# Design review: a minibinder for a DUF4157 domain-containing protein

The target was a DUF4157 domain-containing protein from the Parcubacteria group, possibly a single domain of the full protein. Its binding site lay across helices and adjoining loops, where hydrophobic side chains sat among charged and polar ones.

Target sequence: MTGFILNTPYTLTGLIVGILSIPTSIGFRKKPYAIVMKIRSFWWAFGYMKNARAMTVGHVVLLSPKIEDRDLEHELVHVQQYERAPLIHPILYYVELMRKGYRNNKYEDEAYRIAGNIYKGK

Starting design, an 88-residue minibinder: QDLSERDFRRALAPLADARRAVAEYERRNAPGSGRSSSAMMRDRDELKARLIDALGVLNEIIDRASGGERADRIRREVRRYSRIAIEL

A model of the two together, with the target as the first chain:
């Protein structure tokens, strides 16, 4: 609960992005605490994000119609990462990205080990 | 497109490791165990680490298959342990 509350700025950002993406449903879950929004499209996205299937911002998980079987589980690992390092996780993620690059990002590696997804440039 | 027999056999040890980790956790933290809150948190961290190690190997193995009975059996077990790790 405490981590969920502390991450409010990121969670509000996630809600705004979800509303922008044309939501079709909203739900809430525990373990971890997350607001799960099914959305119609990441129409505003470009580059590699244009084809995104799902996204996590704070405690908000956005699921497009393109989601695959393990995508929710993958995103919930990112919510756990927010809970473990409230407020600072996006900074830690950015530092990891700058130091190790996308392929060696330990936060994505954790999600892939738990949820089983070979996407990320293998 | 199913797992080879070799890959199926290679999955047995990580599955046993995951099963053992969950069983040890549940035994130590059974109702009435008297386990302190700090000990329970350490046990949860240990269980999660053991599950991540086992799941990493298992997911690499099942990614070699696109379907089939062997792969599906392992995928069901993997999903169970993934859910446990996520809910910790």
């Amino acid at each position: 609960m405490t981590g969920f509350i502390l991450n409010t700025p990121y969670t509000l950002t996630g809600l705004i992005v979800g509303i922008l993406s044309i939501p079709t449903s909203i739900g809430f879950r525990k373990k971890p605490y997350a607001i799960v929004m099914k959305i119609r499209s990441f129409w505003w996205a470009f580059g590699y994000m244009k084809n995104a299937r799902a996204m996590t911002v704070g405690h908000v998980v956005l699921l497009s119609p393109k989601i695959e079987d393990r995508d929710l589980e993958h995103e919930l690992v990112h919510v756990q990462q927010y809970e473990r390092a409230p407020l600072i996780h996006p900074i830690l993620y950015y530092v990891e990205l700058m130091r190790k690059g996308y392929r060696n990002n330990k936060y994505e590696d954790e999600a892939y080990r738990i949820a089983g997804n070979i996407y990320k440039g293998k | 497109q199913d797992l080879s027999e070799r890959d199926f056999r290679r999955a047995l040890a990580p599955l046993a490791d995951a099963r053992r980790a969950v069983a040890e956790y549940e035994r130590r933290n059974a109702p009435g165990s008297g386990r302190s809150s700090s000990a329970m948190m350490r046990d949860r961290d240990e269980l999660k680490a053991r599950l991540i190690d086992a799941l990493g190997v298992l997911n690499e193995i099942i990614d070699r298959a696109s379907g089939g009975e062997r792969a599906d059996r392992i995928r069901r077990e993997v999903r169970r342990y993934s859910r446990i790790a996520i809910e910790l």

All structures and binding effects described here were inferred by computation, not observed in experiments.

The binder initially met the target with its second and third helices. From helix 2, Lys48 reached target Gln80 and Glu110, Ile52 and Leu55 rested against target Ile114, and Asn59 hydrogen-bonded to the backbone of target Arg113. From helix 3, Arg79 paired with target Asp69 and Glu73, while Ser82, Ala85, Ile86 and Glu87 made further contacts. Each variant was built on the baseline, meaning the best design up to that point, and compared with it.

## Ile86Asn

The sequence containing Ile86Asn was predicted to bind the target far more loosely. In helix 3, Ile86 had packed against target Glu73, Leu76, Val77 and Ile114, with its backbone hydrogen-bonded to target Gln80. With asparagine there, the binder could not be placed reliably. Asparagine is similar in size but polar, so the likely problem was an amide in a largely hydrophobic setting. Ile86 was retained.

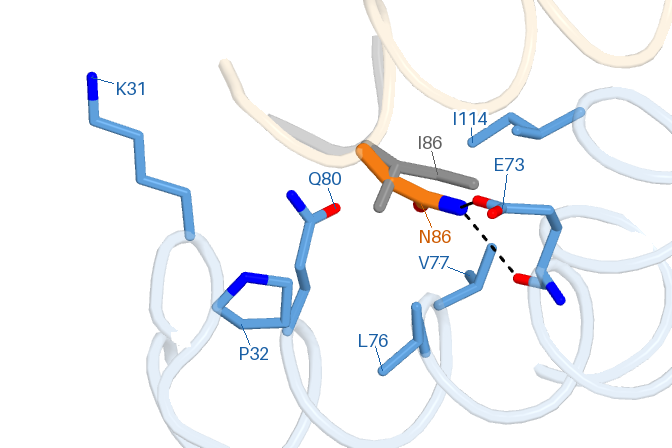
Ile86Asn, with the old side chain in gray, the new one in orange, and target residues including Leu76, Val77 and Ile114 in blue. The close-ups each come from a single predicted structure, whose polar contacts are dashed; only those that persist from model to model count as bonds in the text.

## Ser82Ile

The Ser82Ile variant was compared with the baseline, and its predicted binding was judged better. Ser82, in helix 3, had touched target Ile114 and hydrogen-bonded to its backbone and to target Arg70. Isoleucine gave up those bonds and lay against target Glu73, Ile114 and Ala115.

Elsewhere, binder Asn59 gained a hydrogen bond to the target's Ile114 backbone, and binder Asp63 a salt bridge with target Arg70. Binder Arg79 lost its bridge to target Glu73, and binder Ile86 its contact with target Ile114. The larger side chain may have filled the space well enough to outweigh the losses. This variant became the baseline.

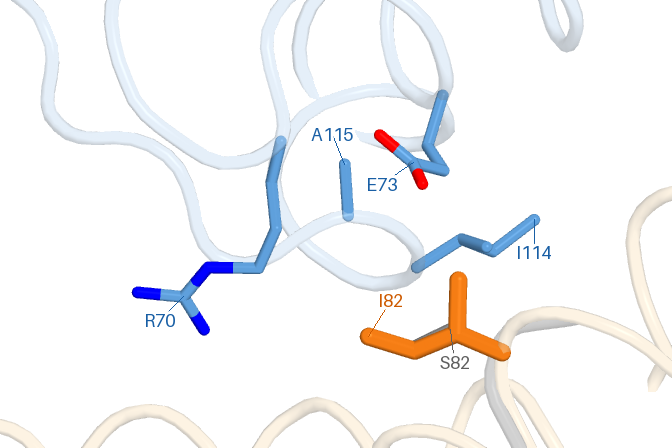
Ser82Ile beside target Arg70, Glu73, Ile114 and Ala115.

## Ile52Ala/Ile82Arg

The computed affinity of Ile52Ala/Ile82Arg was higher than the baseline's. In helix 2, Ile52 had touched target Glu110, Arg113 and Ile114, whereas alanine reached only Ile114. Arg82 kept the packing partners of Ile82, added target Arg70, and hydrogen-bonded to the backbone of target Ile114 and Ala115. Binder Ile86 regained contact with target Ile114, while binder Asn59 and Asp63 lost their bonds to target Arg70, and Asn59 also lost its bond to the Ile114 backbone.

Arginine offers both an aliphatic stem and a hydrogen-bonding tip, which plausibly offset the nearby positive charge of target Arg70. Neither mutation was tested alone, however, and both were carried forward.

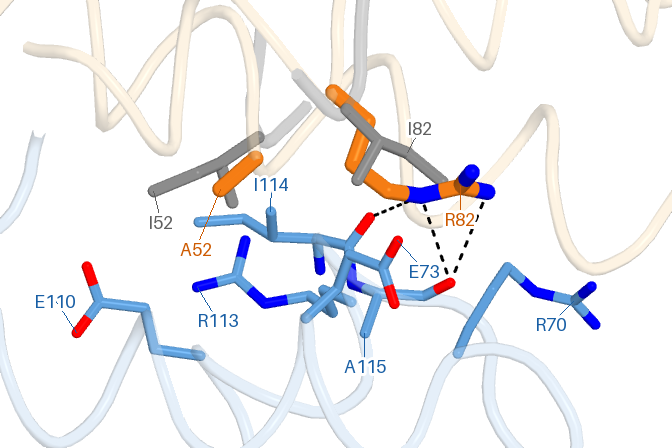
Ile52Ala/Ile82Arg with target Arg70, Glu73, Glu110, Arg113, Ile114 and Ala115.

## Lys48His/Ile86Glu

For Lys48His/Ile86Glu, the prediction was much poorer binding. Lys48, in helix 2, had hydrogen-bonded to target Gln80 near target Arg84, and Ile86 had sat against target Glu73, Leu76 and Ile114. The variant gave no dependable model of the complex. Burying a carboxylate beside target Glu73 was a plausible cause, although histidine could have contributed. The baseline stood.

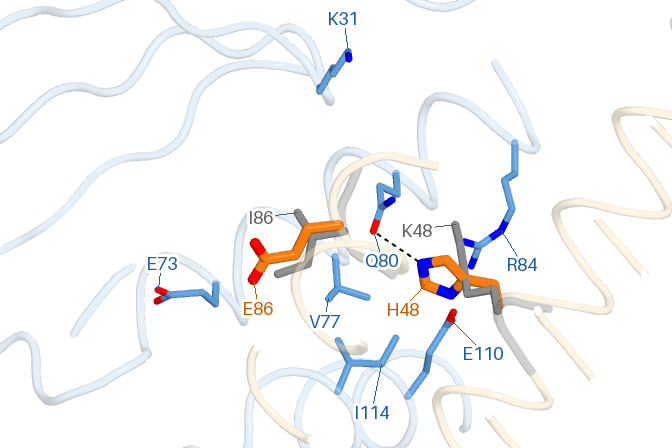
Lys48His/Ile86Glu with target residues including Glu73, Val77, Gln80 and Arg84.

## Asp53Trp/Glu87Asp

Following Asp53Trp/Glu87Asp, the binder was expected to bind less tightly. Asp53, in helix 2, had formed a salt bridge with target Arg113, and tryptophan found no lasting contact in its place. In helix 3, Asp87 still lay against target Lys31, as the longer glutamate had. The lost bridge was the more visible explanation, but the two effects were not separated. Neither mutation was kept.

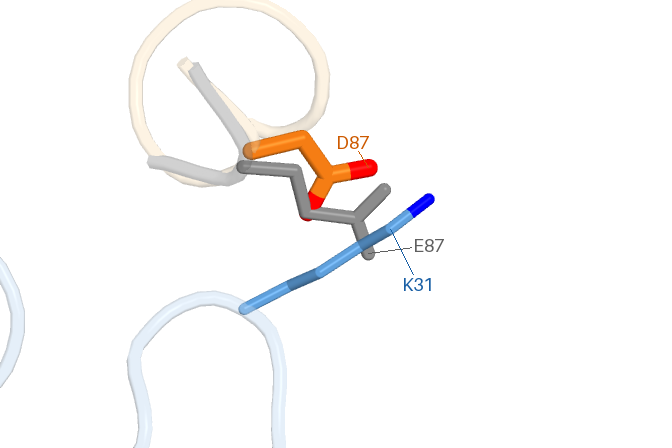
Glu87Asp next to target Lys31.

## Glu87Phe

When Glu87Phe was evaluated, the result was modelled as a far looser binder than the baseline. Both side chains rested against target Lys31, so the contacts alone did not explain the drop. Glutamate's negative charge may have suited that lysine even without a defined salt bridge. The binder kept Glu87.

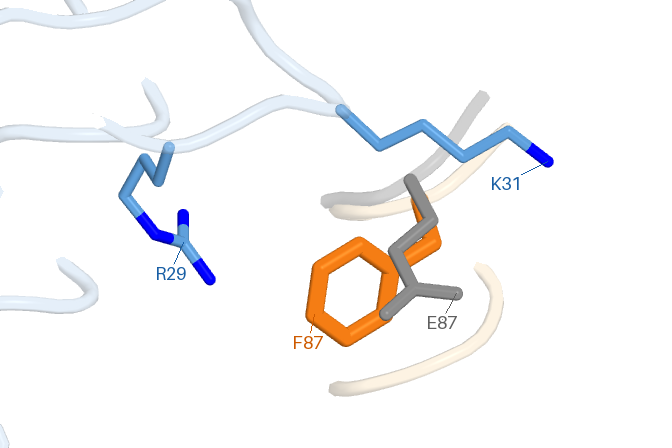
Glu87Phe with target Arg29 and Lys31.

## Ala52Leu/Leu55Met

The sequence carrying Ala52Leu/Leu55Met bound much more loosely in the prediction. In helix 2, Leu52 reached target Arg113 as well as Ile114, and Met55 preserved leucine's contact with target Ile114. However, binder Asn59 came away from target Gly116, and binder Ala85 from target Ile114. Two longer side chains around the same isoleucine may have shifted how the helices sat. Both mutations were dropped.

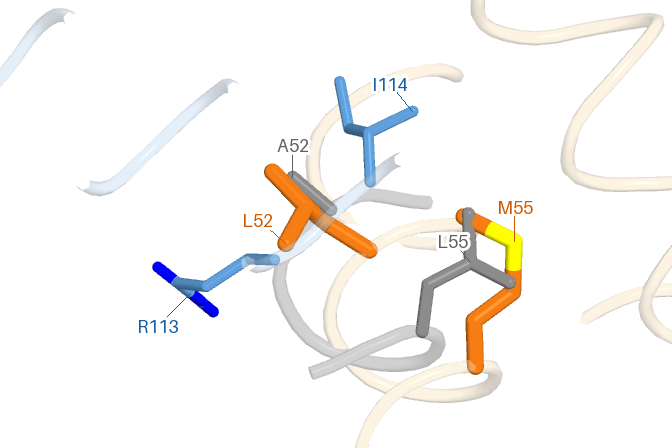
Ala52Leu/Leu55Met beside target Arg113 and Ile114.

## Glu87Leu/Leu88Phe

Set against the baseline, Glu87Leu/Leu88Phe was judged far worse in computed binding. Leu87 stayed against target Lys31, and the binder's terminal loop residue only grazed target Gln80, whether it was Leu88 or Phe88. The unchanged contacts offered no explanation. The result fitted a preference for negative charge at binder position 87, though a cost from Phe88 could not be excluded. The baseline was retained.

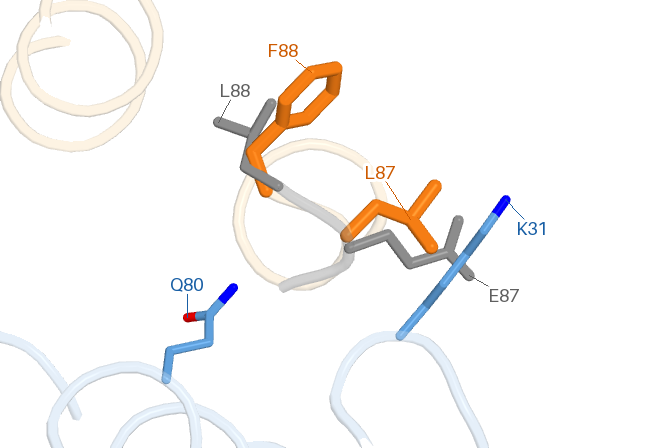
Glu87Leu/Leu88Phe with target Lys31 and Gln80.

## Lys48Ile/Leu55Tyr

The modelled affinity of Lys48Ile/Leu55Tyr was far lower than the baseline's. Ile48 exchanged lysine's hydrogen bond to target Gln80 for packing against target Arg84 and Glu110. Tyr55 touched target Ile114, as leucine had. Either the lost bond or the bulky aromatic ring could have been costly, and this variant alone could not distinguish them. The pair was not adopted.

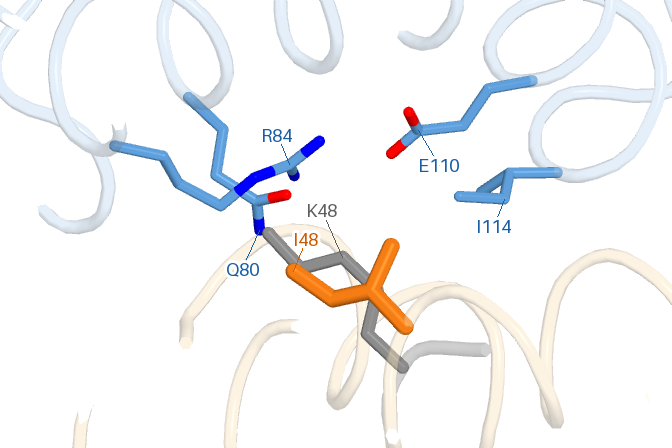
Lys48Ile with target Gln80, Arg84, Glu110 and Ile114.

## Ala52Glu/Ile86Asp

The computed verdict on Ala52Glu/Ile86Asp was much poorer binding. Both original side chains had touched target Ile114, and once they were replaced no trustworthy arrangement of the complex emerged. Carboxylates are costly to strip of water, and the one at binder position 86 would also have faced target Glu73. Either mutation could have done harm, and neither was kept.

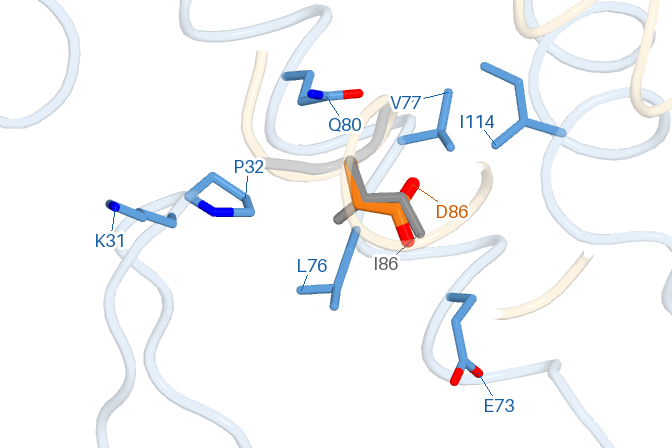
Ile86Asp laid onto the baseline's pose, near target Glu73, Leu76, Val77 and Ile114.

## Ala30Pro/Ala52Val

After Ala30Pro/Ala52Val, the binder was predicted to bind about as tightly as the baseline. Binder position 30, in a loop, had no persistent target contact as either residue. Val52 kept alanine's contact with target Ile114 and added target Arg113. There appeared to be room for a slightly larger hydrophobic residue, but no evident reward for it, so the baseline stayed.

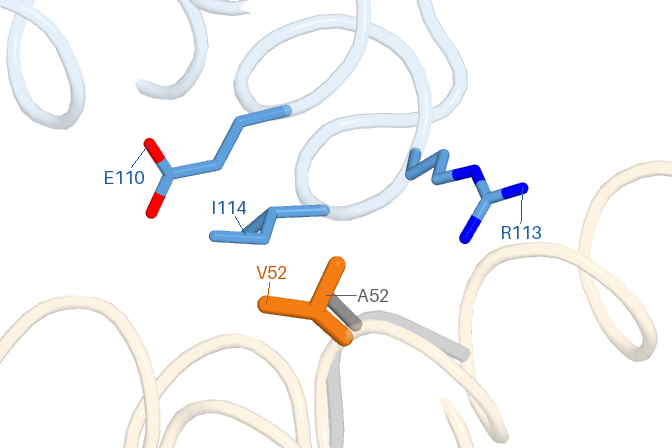
Ala52Val with target Glu110, Arg113 and Ile114.

## Asp53Glu

Evaluating Asp53Glu gave a binder modelled as roughly equal in affinity to the baseline. Glutamate preserved the salt bridge from helix 2 to target Arg113. The flexible arginine could presumably accommodate an acid of either length. Asp53 remained in the design.

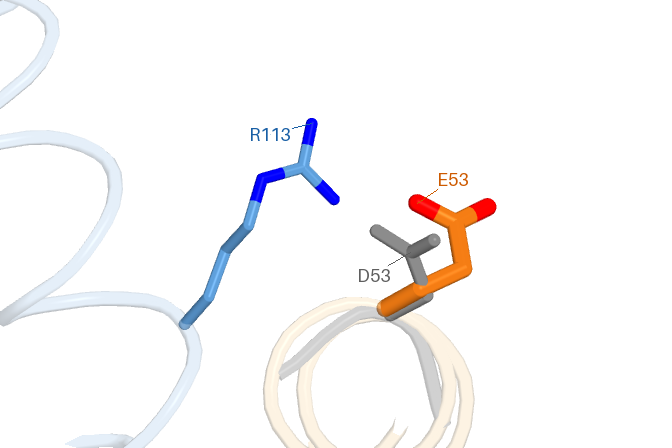
Asp53Glu beside target Arg113.

## Asp45Gln/Ile86Lys

The sequence containing Asp45Gln/Ile86Lys was computed to bind far more loosely. Asp45, in helix 2, had only brushed target Arg84, whereas Ile86 had been seated among target Glu73, Leu76 and Ile114. The variant's position on the target was too uncertain for contacts to be assigned. Although Gln45 was a confounder, the result suggested that a positive charge was also a poor substitute for isoleucine, even near target Glu73. Both mutations were discarded.

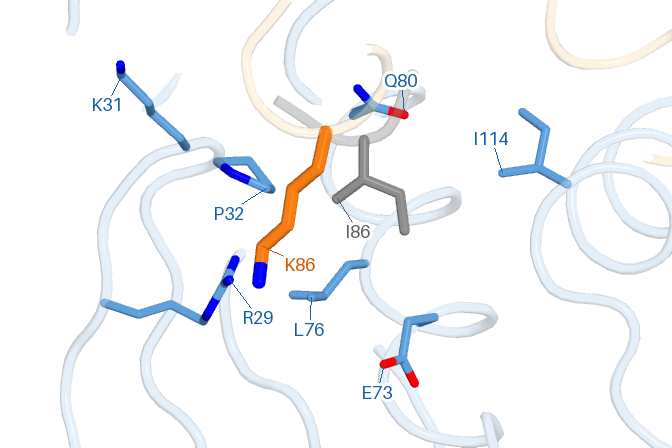
Ile86Lys overlaid on the baseline's pose, with target residues including Glu73, Leu76, Gln80 and Ile114.

## Ala52Pro

The Ala52Pro variant was weighed against the baseline, and its predicted binding was worse. Proline kept alanine's contact with target Ile114 and added target Arg113, just as valine had, so the cause probably lay in the binder's backbone. Proline lacks the amide hydrogen used in helical hydrogen bonding and may have distorted helix 2. Ala52 was retained.

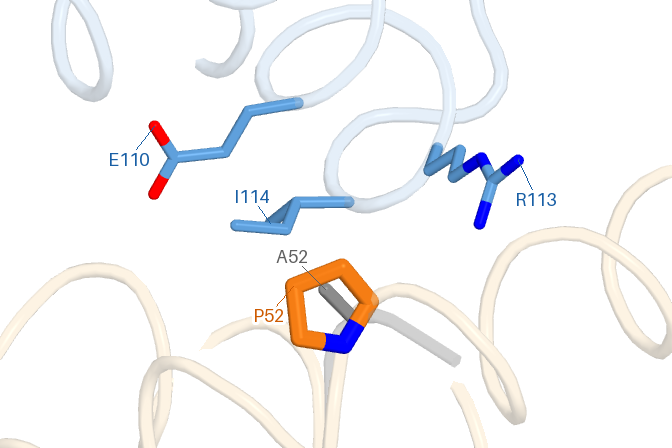
Ala52Pro near target Glu110, Arg113 and Ile114.

## Ala52Trp/Ile86Glu

The expected affinity of Ala52Trp/Ile86Glu fell far below the baseline's. Ala52 and Ile86 had both contacted target Ile114, and no convincing binding mode was found without them. Tryptophan may have crowded helix 2 off the surface, but every polar or charged replacement of binder Ile86 had come with the same result, so glutamate alone might have sufficed. The baseline was unchanged.

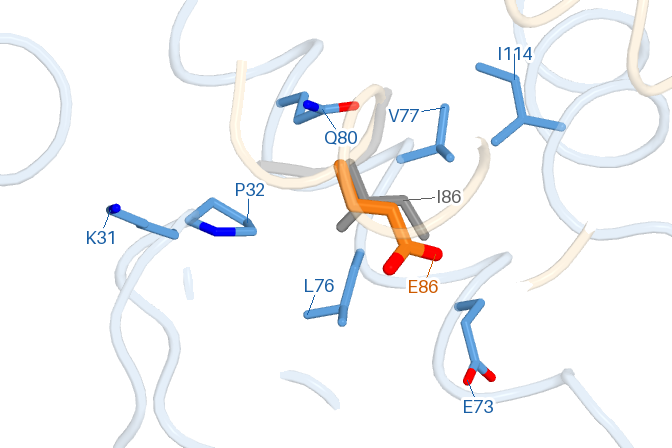
Ile86Glu placed on the baseline's pose, among target Glu73, Leu76, Val77, Gln80 and Ile114.

## Lys48Ile

For Lys48Ile alone, the prediction was improved binding. Lysine had hydrogen-bonded to target Gln80 but held its positive charge close to target Arg84. Isoleucine packed against that arginine instead, and trading repulsion for nonpolar contact was apparently worth more than the bond. Because Lys48Ile/Leu55Tyr had come from the same parent, this result also pointed to Tyr55 as the source of that pair's large loss. The Lys48Ile variant became the baseline.

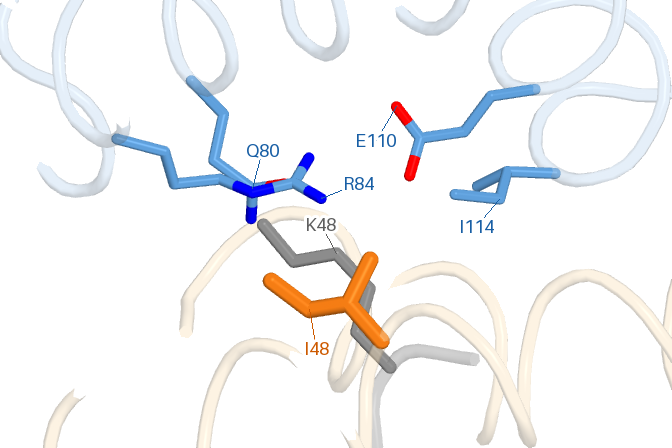
Lys48Ile among target Gln80, Arg84, Glu110 and Ile114.

## Ser38Ala

Following Ser38Ala, the binder was expected to hold the target about as tightly as before. This helix 2 position made no sustained target contact as serine or alanine, which probably explained why removing the hydroxyl mattered so little. The mutation was not carried forward.

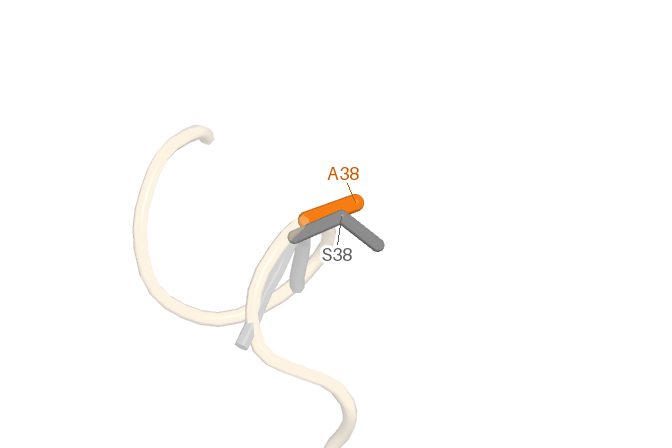
Ser38Ala, with no target residue near enough to be drawn.

## Ala52His/Glu87Trp

On evaluation, Ala52His/Glu87Trp gave a binder predicted to be much looser than the baseline. Ala52 had touched target Ile114 and Glu87 had touched target Lys31, but the variant could not be positioned with any certainty. Histidine brought bulk and polarity to a hydrophobic contact, while tryptophan removed a negative charge, as Glu87Phe had. Either or both could have been responsible, and the baseline stood.

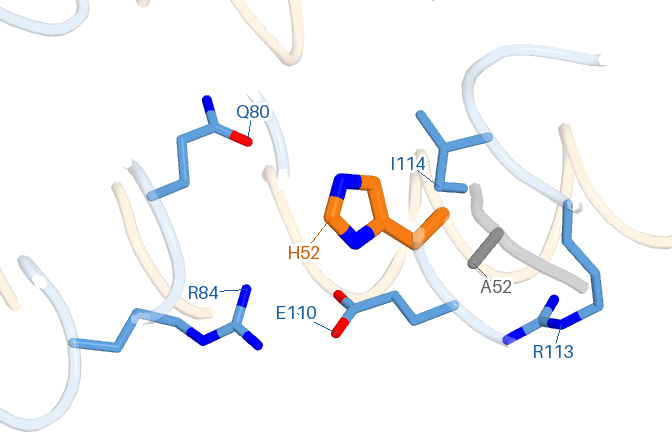
Ala52His with target residues including Glu110, Arg113 and Ile114.

## Arg44Tyr/Asn59Tyr

The sequence with Arg44Tyr/Asn59Tyr was modelled as binding more loosely. In helix 2, Arg44 had scarcely reached target Arg84, whereas Tyr44 lay against it and hydrogen-bonded to target Gln80. Asn59 had touched target Gly116 and bonded to the target's Arg113 backbone. Tyr59 spread across target Arg113 to Gly116 and bonded to the backbone of Ile114 and Ala115. Binder Met41 and Ile48 also gained contacts, with target Arg84 and Glu110 respectively.

Binder Arg82, however, lost its hydrogen bonds to target Ile114 and Ala115. Tyr59 may have competed for the same backbone groups, so that the added contacts displaced more useful ones. The two tyrosines were not tested separately, and neither was kept.

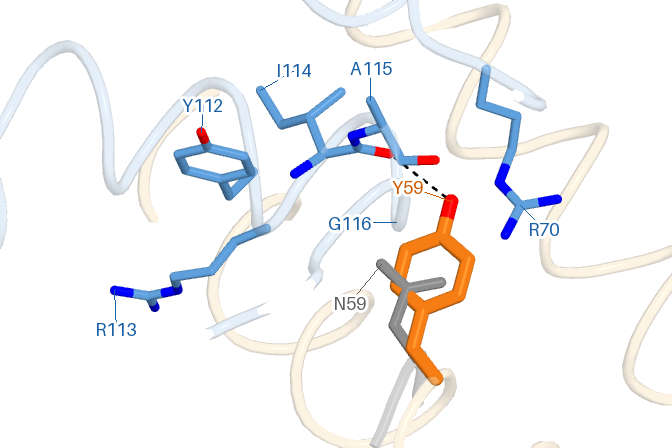
Asn59Tyr with target Arg70 and the stretch from Tyr112 to Gly116.

## The resulting complex

The best design overall was Lys48Ile/Ile52Ala/Ser82Arg, written relative to the starting sequence. Its predicted binding was far better than the starting design's, and its interface was modelled with confidence.

Final sequence: QDLSERDFRRALAPLADARRAVAEYERRNAPGSGRSSSAMMRDRDELIARLADALGVLNEIIDRASGGERADRIRREVRRYRRIAIEL

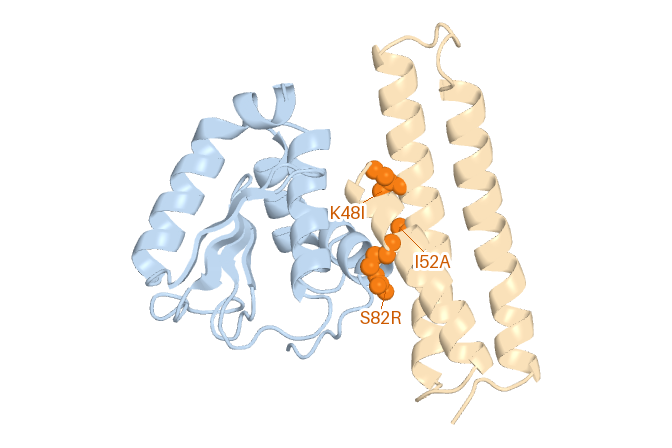
The whole final complex, with the target in pale blue, the binder in pale orange, and the side chains that differ from the start as orange spheres.

## What this target wants from a binder

The predictions favored two helices gathered around target Ile114, which binder Ala52, Leu55, Arg82, Ala85 and Ile86 all touched. On helix 3, they favored a hydrophobic residue at position 86, where isoleucine also met target Leu76 and Val77. Every variant with a polar or charged residue there fared far worse. At binder position 82, isoleucine outperformed serine, and the best design used arginine to pack and to reach the target backbone, although arginine was introduced only together with Ala52. Binder position 87 did best as glutamate beside target Lys31, and all variants with a hydrophobic or aromatic replacement fell sharply.

On helix 2, the predictions preferred nonpolar isoleucine to positively charged lysine at position 48, next to target Arg84, which also formed a salt bridge with binder Asp45 in the final model. Binder position 52 suited alanine or valine. Proline hurt there, and larger replacements were tried only alongside other mutations, leaving their own cost uncertain. Binder position 53 accepted either acid opposite target Arg113, and position 55 favored leucine over tyrosine. Extra contact did not by itself improve predicted binding, so the results argued against adding bulk that could crowd target Ile114 or displace the hydrogen bonds from binder Arg82 to the target backbone.